This site on a bacterial cyclic nucleotide-binding domain-containing protein poses a problem of mixed chemistry. A helix displays small and hydrophobic side chains among charged ones, next to strands and loops rich in polar groups. A binder has to cover the nonpolar surface while accommodating the charges and hydrogen-bonding groups around it. All structures and outcomes here come from computational prediction, and none has been measured experimentally.

Target sequence: MISPERLRKQPHCAGAPEELLRKVAMLADERPFRKDEGLFEEGMPATHLLFLESGEVNIVYTLGSGHKVTVDTLAAGDVMAWSALLEPHVLTASGVARTDGVCIAIQGEGLRKLCVENPAYGYVMMTQVARTLRDRLTATRIQLAAA

Starting binder, a 94-residue minibinder: MSRRERRAAREFYRLMREFVRRLRNADDPVEEFADALRDLVREAQRYGIDPRDSLFRVRRYLRVQAANDPDPNSLPEQLLRLFDGVEEEILAEV

Computed backbone of the complex, before any changes:
């Protein structure tokens, strides 16, 4: 369980009522990781939404040839494994730690229920997810433009 | 998205191509890095892009380049080691 005060530092929790914040905290755990650790794997069920609190995580695809390529690198403040919020709840990429660090893992099913029950919170949460996806798309376009 | 925002996005991609080409053609890319990054940030600002956003995008670009280069002392890795200092200098100027 993560303290509500630590969670309030996250953008999606900054304005949340205390009662809601405590419910999110009951779904959340701290997950420290080490360099090169696999945090999540492409094709597996997306059961938790992950917020990167410190460290860096490479987003990796396995190509049709079997080769692996890093398509993005995330840092503190980024959300990952957002498939936990979006059907069919299947991970679309792997996350591999580039450094040691810490993420906050929030149970996806419970979080989805809280978003439905609290639409203002759900809107803020989904806005953060959308910004993450937009930033990733921009980063991908920059890689292509500079190639 | 407004017309100005679409123009800014297209111009940023051009500036990134120019930034990368400038470093590829430099005799010493590490020495050239600070000036190249400063020029990119200033030009992007003329199109309405916040200097912090430009720096964020370039750092993210370099991280991906480094992650895909097996050399632990690749140019992207070297530039990333310098990034914080150069960023601090640029932000003090803008």
């Amino acid at each position: 369980m993560i303290s509500p005060e630590r969670l309030r530092k996250q953008p999606h929790c900054a304005g949340a009522p205390e009662e809601l914040l405590r419910k999110v905290a009951m779904l959340a755990d701290e997950r420290p990781f080490r360099k090169d650790e696999g945090l999540f794997e492409e094709g597996m069920p997306a059961t938790h939404l992950l917020f990167l609190e410190s460290g860096e995580v490479n987003i990796v695809y396995t190509l049709g040839s079997g080769h692996k390529v890093t398509v993005d690198t995330l840092a503190a403040g980024d959300v990952m494994a957002w498939s936990a919020l979006l059907e069919p709840h299947v991970l679309t990429a792997s996350g591999v730690a580039r450094t040691d660090g810490v993420c906050i893992a929030i149970q996806g099913e419970g979080l989805r229920k809280l978003c439905v029950e609290n639409p203002a919170y759900g809107y803020v949460m989904m806005t953060q997810v959308a910004r993450t996806l937009r930033d990733r798309l921009t980063a991908t376009r920059i890689q292509l433009a500079a190639a | 998205m407004s017309r100005r925002e679409r123009r800014a996005a297209r111009e940023f991609y051009r500036l990134m191509r120019e930034f990368v080409r400038r470093l590829r053609n430099a005799d010493d890319p590490v020495e050239e890095f600070a000036d190249a990054l400063r020029d990119l940030v200033r030009e992007a600002q003329r199109y309405g892009i916040d200097p912090r956003d430009s720096l964020f995008r370039v750092r993210r670009y370099l991280r991906v380049q480094a992650a895909n280069d097996p050399d632990p002392n690749s140019l992207p890795e070297q530039l990333l080691r310098l990034f914080d200092g150069v960023e601090e200098e640029i932000l003090a100027e803008v």

Initially, binder helix 1 lies against target R141, I142, A145 and A146. Helix 3 spans the same target helix and the strand residues T70 to T73, while E77 on helix 4 pairs with target R98. Each candidate is made from the working design, the best so far, and compared with it. Replacements always refer to the binder.

## Candidate 1: A9Q

A9Q ranks higher and is carried forward. The alanine on helix 1 has no persistent target contact, whereas the longer glutamine just reaches target T138. Binder V20 meanwhile loses its packing on target A146. These small changes do not clearly account for the gain.

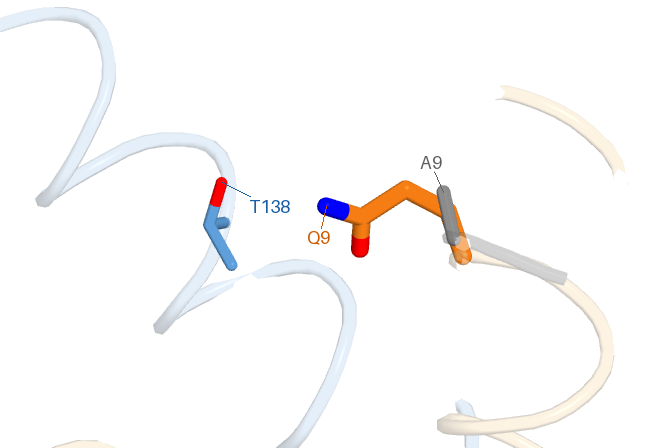
A9Q is shown with target T138, with the old side chain gray, the new one orange and target residues blue, as in all close-ups. Throughout, dashed lines are the polar contacts of just the one model drawn; the discussion ignores those that don't recur across predictions.

## Candidate 2: M16Q

With M16Q, the modelled interaction gets much weaker, and the replacement is dropped. The helix 1 methionine rests against target I142; with glutamine, the binder cannot be placed reliably. The two side chains are similar in size, so the likely problem is a polar amide against a hydrocarbon surface.

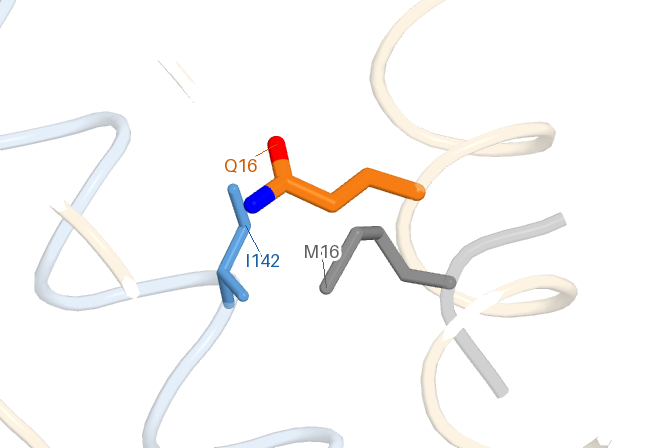
M16Q is shown with target I142.

## Candidate 3: R17Y

R17Y comes out behind in the prediction and is not kept. Arginine on helix 1 packs against target A145, while tyrosine only grazes A145 and A146. Binder V20 regains target A146, but binder E77 loses its salt bridge to target R98, and binder R63 lies near that same positive charge. Looser local packing and poorer charge pairing may both contribute.

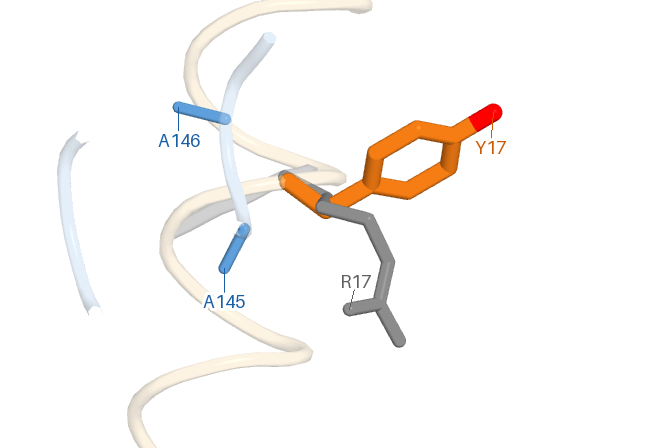
R17Y is shown with target A145 and A146.

## Candidate 4: R57W

R57W is predicted to be beneficial and joins A9Q in the working design. Arginine on helix 3 covers target T138 and I142, and tryptophan extends that coverage to D135 and A139. Its broad ring probably buries this stretch of helix more effectively.

Binder R60 also no longer sits close to the like-charged target R136. Binder V20 regains target A146, and binder R17 trades packing on target A145 for a hydrogen bond to its backbone.

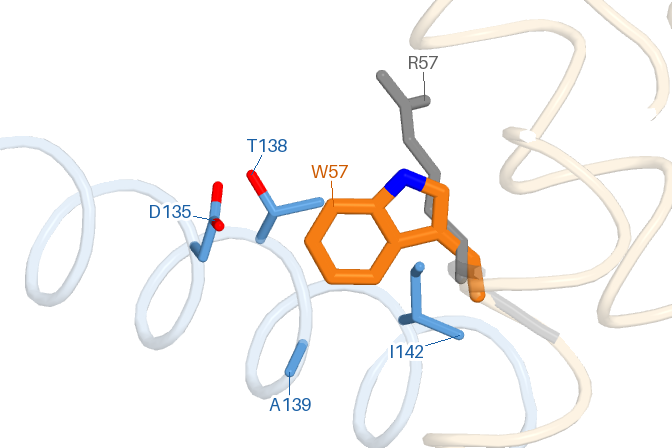
R57W is shown with target D135, T138, A139 and I142.

## Candidate 5: L80I

L80I leaves the ranking essentially unchanged and is not adopted. Either isomer on helix 4 makes only glancing contact with target R98, so the altered branching probably matters little to the interface.

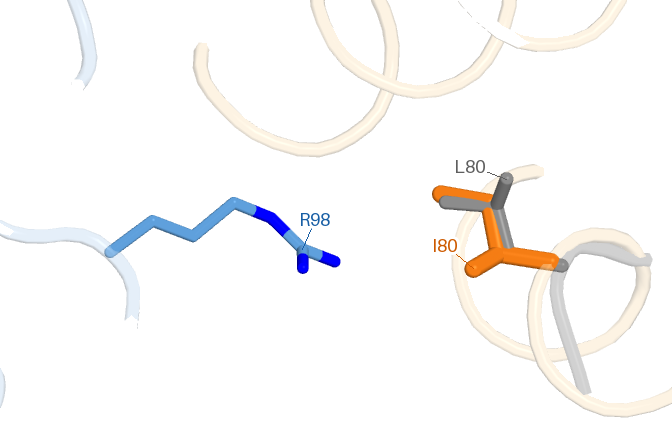
L80I is shown with target R98.

## Candidate 6: R63E+A67D+L80Y

R63E+A67D+L80Y is computed to be strongly unfavorable and is discarded. On helix 3, position 63 still packs against target T73, but its salt bridge to target E56 becomes an encounter between negative charges. Binder D67 retains packing on target T70 and adds a hydrogen bond to N58, while binder Y80 brushes target E56 instead of R98. The charge reversal is a plausible cause, although it is not tested alone.

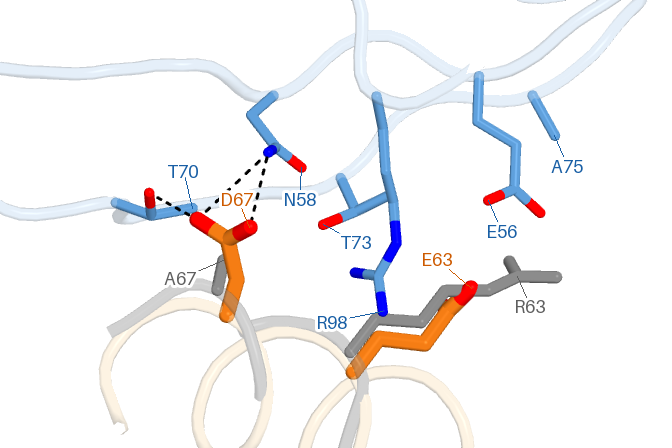
R63E and A67D are shown with target E56, N58, T70, T73, A75 and R98.

## Candidate 7: Y13V+Y61Q+V64E

Y13V+Y61Q+V64E ranks far lower and is rejected. Beforehand, binder Y13 covers target R141, I142 and A145, binder Y61 covers target I142, Q143 and A146, and binder V64 sits against target V71, D72 and Q143. Afterward, no dependable binding arrangement emerges. Removing both aromatic rings and placing an acid near target D72 could each do harm, but their effects cannot be separated.

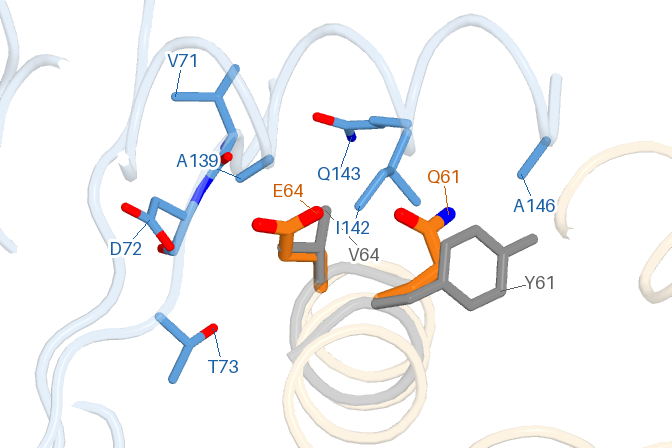
V64E and Y61Q are shown with target V71, D72, T73, A139, I142, Q143 and A146.

## Candidate 8: V20A

V20A is predicted to be neutral, so valine stays. Alanine on helix 1 still packs against target A146, suggesting that a methyl group suffices. Binder R24 gains a hydrogen bond to the backbone of target A146 as binder R17 loses its bond to target A145, possibly an even exchange.

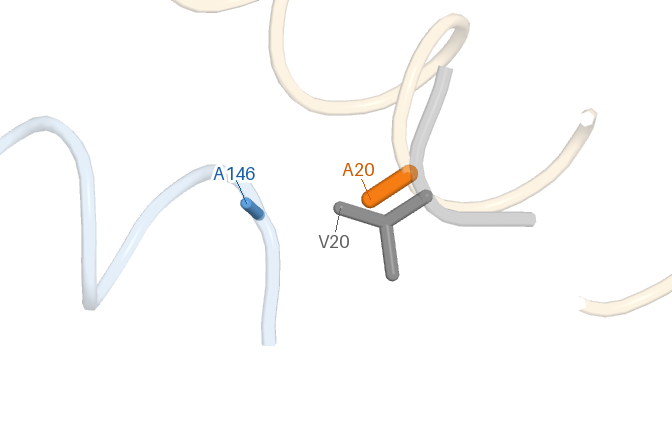
V20A is shown with target A146.

## Candidate 9: D53Y

D53Y comes out level in the prediction and is set aside. Aspartate on helix 3 has no lasting target contact, and tyrosine merely skims target T138. Binder R60 again approaches the positive target R136. The added ring appears too peripheral to bury much surface.

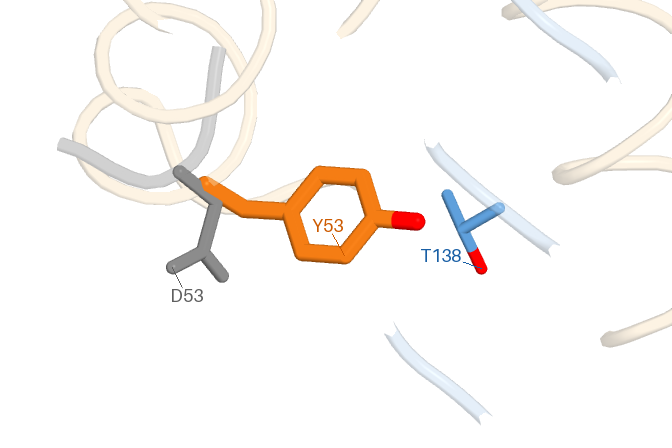
D53Y is shown with target T138.

## Candidate 10: A67G

With A67G, the modelled interaction holds about steady, and the working design is unchanged. Alanine on helix 3 packs against target T70, whereas glycine makes a backbone hydrogen bond to it. Removing the methyl may permit a closer approach to the strand, with the new bond offsetting the lost packing.

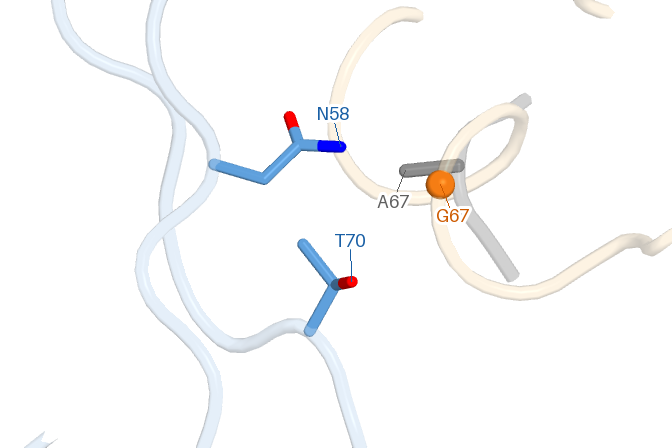
A67G is shown with target N58 and T70.

## Candidate 11: F12W

F12W ranks lower and is not retained. Both rings on helix 1 pack against target I142, so the larger one finds no new partner. Binder R17 switches from hydrogen bonding to packing at target A145, and binder R24 bonds to the backbone of target A146. Tryptophan may fit less comfortably, but the contacts leave the decline unexplained.

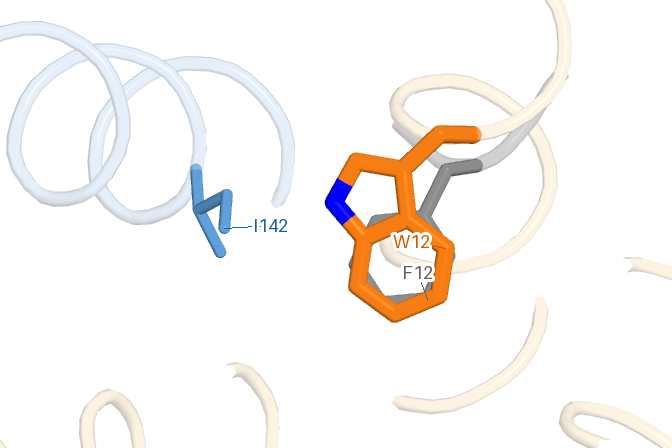
F12W is shown with target I142.

## Candidate 12: Y13F

Y13F is computed to make little difference, and tyrosine remains. Phenylalanine on helix 1 preserves the packing against target R141, I142 and A145, while binder Q9 gains a hydrogen bond to target R141. The ring seems to do the work here, with the hydroxyl dispensable.

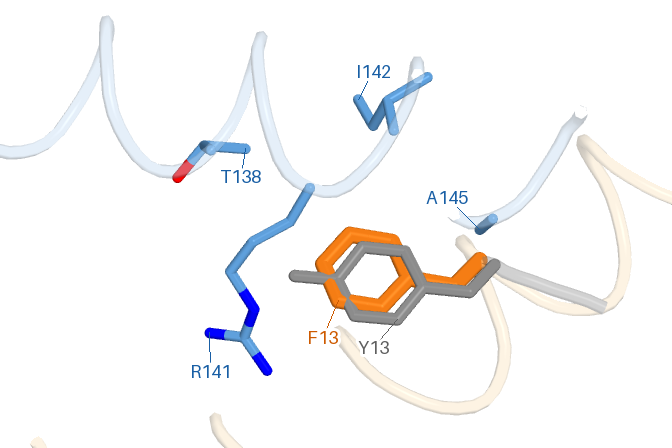
Y13F is shown with target T138, R141, I142 and A145.

## Candidate 13: V20A+D53Y+F56Y

V20A+D53Y+F56Y ranks about the same and is not carried forward. Binder A20 keeps the contact with target A146, binder Y53 skims target T138, and position 56 on helix 3 has no regular partner with either ring.

At target A145, binder Y13 loses its packing and binder R17 exchanges its hydrogen bond for packing. Binder R24 bonds to target A146, and binder R60 nears target R136. These shifts apparently balance out.

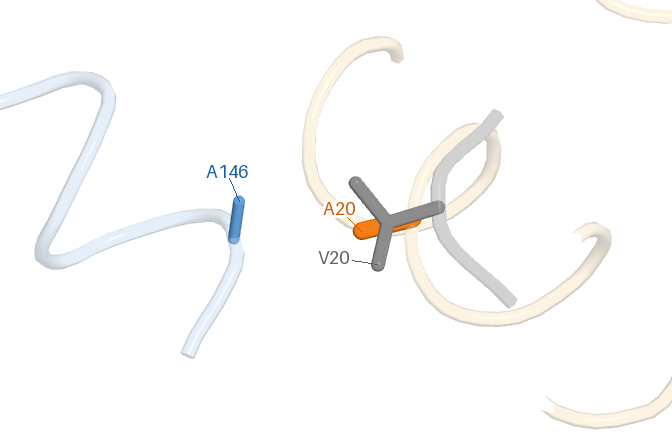
V20A is shown with target A146.

## Candidate 14: V20A+F56Y+A67G

V20A+F56Y+A67G comes out ahead in the prediction, and all three replacements enter the working design. Binder A20 maintains packing on target A146, binder Y56 now lightly contacts target D135, and binder G67 replaces packing on target T70 with a backbone hydrogen bond. The hydrogen bond from binder R17 to target A145 gives way to one from binder R24 to target A146.

V20A and A67G are each neutral alone, and F56Y otherwise appears only in a neutral combination. Small effects may be adding up, but no single replacement can take the credit.

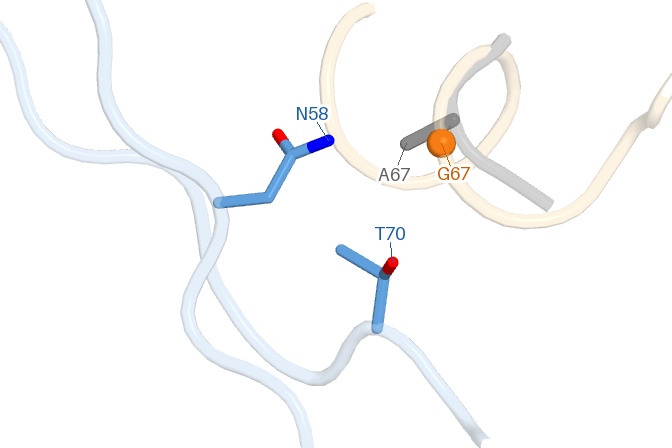
A67G is shown with target N58 and T70.

## Candidate 15: R17V+W57N+V64T

R17V+W57N+V64T is predicted to be highly deleterious and is dropped. Binder V17 packs against target A145, which arginine now only grazes. Binder T64 keeps valine's packing and adds hydrogen bonds to target T73. Binder N57, however, loses tryptophan's whole footprint on target D135, T138, A139 and I142.

Binder F12 and Y13 also lose target I142 and A145, respectively, while binder R24 and Y56 form hydrogen bonds to target A147 and D78. The new polar contacts seem not to compensate for lost packing, though individual contributions are unresolved.

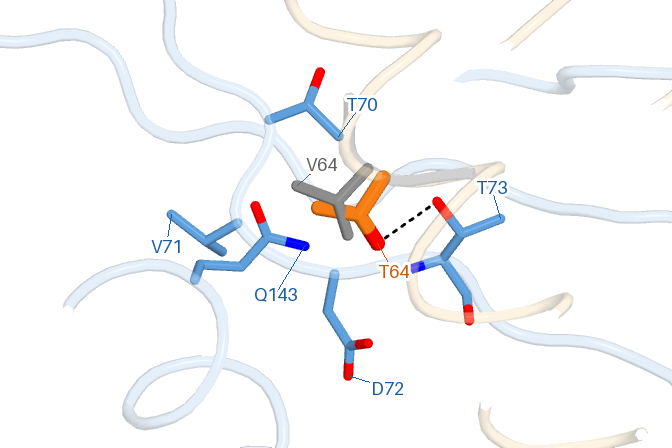
V64T is shown with target T70, V71, D72, T73 and Q143.

## Candidate 16: Y61N+A66N+E77W

Y61N+A66N+E77W falls far behind in the prediction and is discarded. Binder N61 retains target I142 but loses tyrosine's packing on Q143 and A146 and its backbone hydrogen bond to Q143. Binder N66 turns a slight contact with target R98 into a hydrogen bond, while binder W77 forfeits the salt bridge to that residue.

Binder Q65 also loses its bond to target Q143, and binder R60 nears target R136. Losses at either the helix or the R98 loop could explain the result.

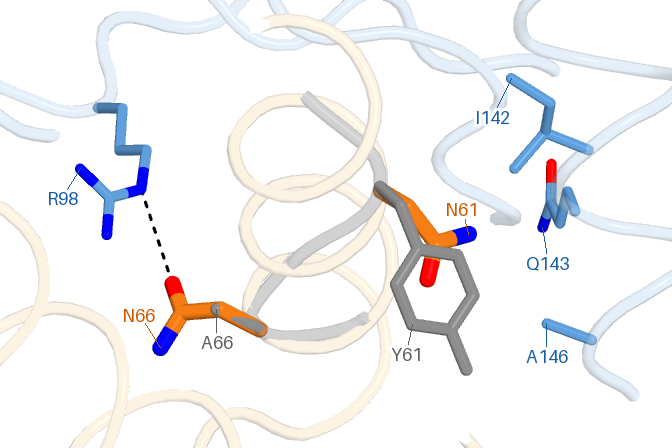
Y61N and A66N are shown with target R98, I142, Q143 and A146.

## Candidate 17: A66W

A66W is computed to be unfavorable and is not adopted. Alanine on helix 3 hardly reaches target R98, while tryptophan packs against it, and the salt bridge from binder E77 disappears. As with asparagine at this position, closer contact with R98 may be a poor substitute for its acidic partner.

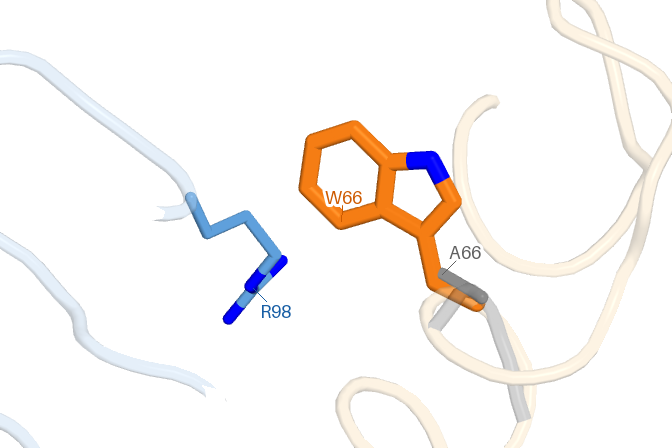
A66W is shown with target R98.

## Candidate 18: R17V

R17V makes the modelled interaction much weaker, so arginine stays. Valine replaces a marginal contact with target A145 and A146 by packing on A145, and binder Y13 loses that residue. The same loss is tolerated in candidate 13, so the contacts do not explain the size of the drop. Arginine may support helix 1 in a way that neither valine nor tyrosine does. R17V could therefore account for much of the decline in candidate 15.

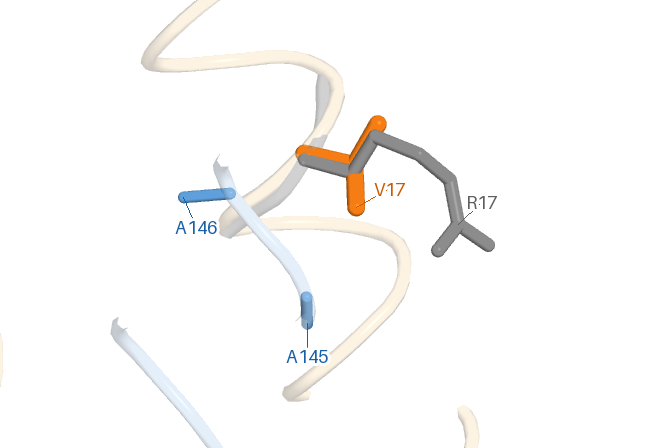
R17V is shown with target A145 and A146.

## The final design

The best design overall is candidate 14, carrying A9Q+V20A+F56Y+R57W+A67G. It ranks far higher than the start, and its interface is predicted with confidence.

Final sequence: MSRRERRAQREFYRLMREFARRLRNADDPVEEFADALRDLVREAQRYGIDPRDSLYWVRRYLRVQAGNDPDPNSLPEQLLRLFDGVEEEILAEV

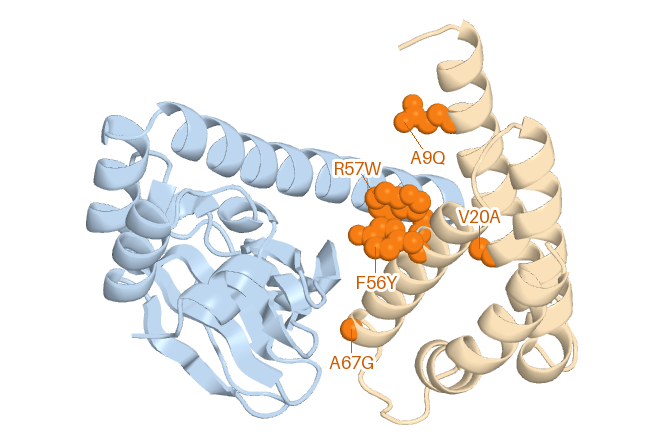
The whole final complex is shown with the target pale blue, the binder pale orange and the side chains that differ from the start as orange spheres.

## What the predictions favor

The predictions favor nonpolar coverage of target I142 and its helical neighbors. On the binder, that means phenylalanine at 12, tyrosine or phenylalanine at 13, methionine at 16 and tryptophan at 57. Binder Y61 and V64 link this patch to target Q143 and the adjacent strand, although they are changed only in combinations. Glutamine is favored over alanine at 9, and arginine over tyrosine or valine at 17. Small residues at 20 and 67 are tolerated alone and favorable together with Y56.

Around this core, the best design pairs binder R60, R63 and E77 with target D72, E56 and R98, respectively. Binder Q65 hydrogen bonds to target Q143, binder G67 and N68 to target T70, and binder R24 to the backbone of target A146.

The predictions argue against a polar amide at 16 and against tryptophan at 12 or 66. Less directly, they discourage acids facing target E56 or D72, small polar residues in place of the rings at 57 and 61, and loss of the salt bridge to target R98. Added contacts alone do not ensure stronger predicted binding, particularly when existing packing or charge pairs are lost.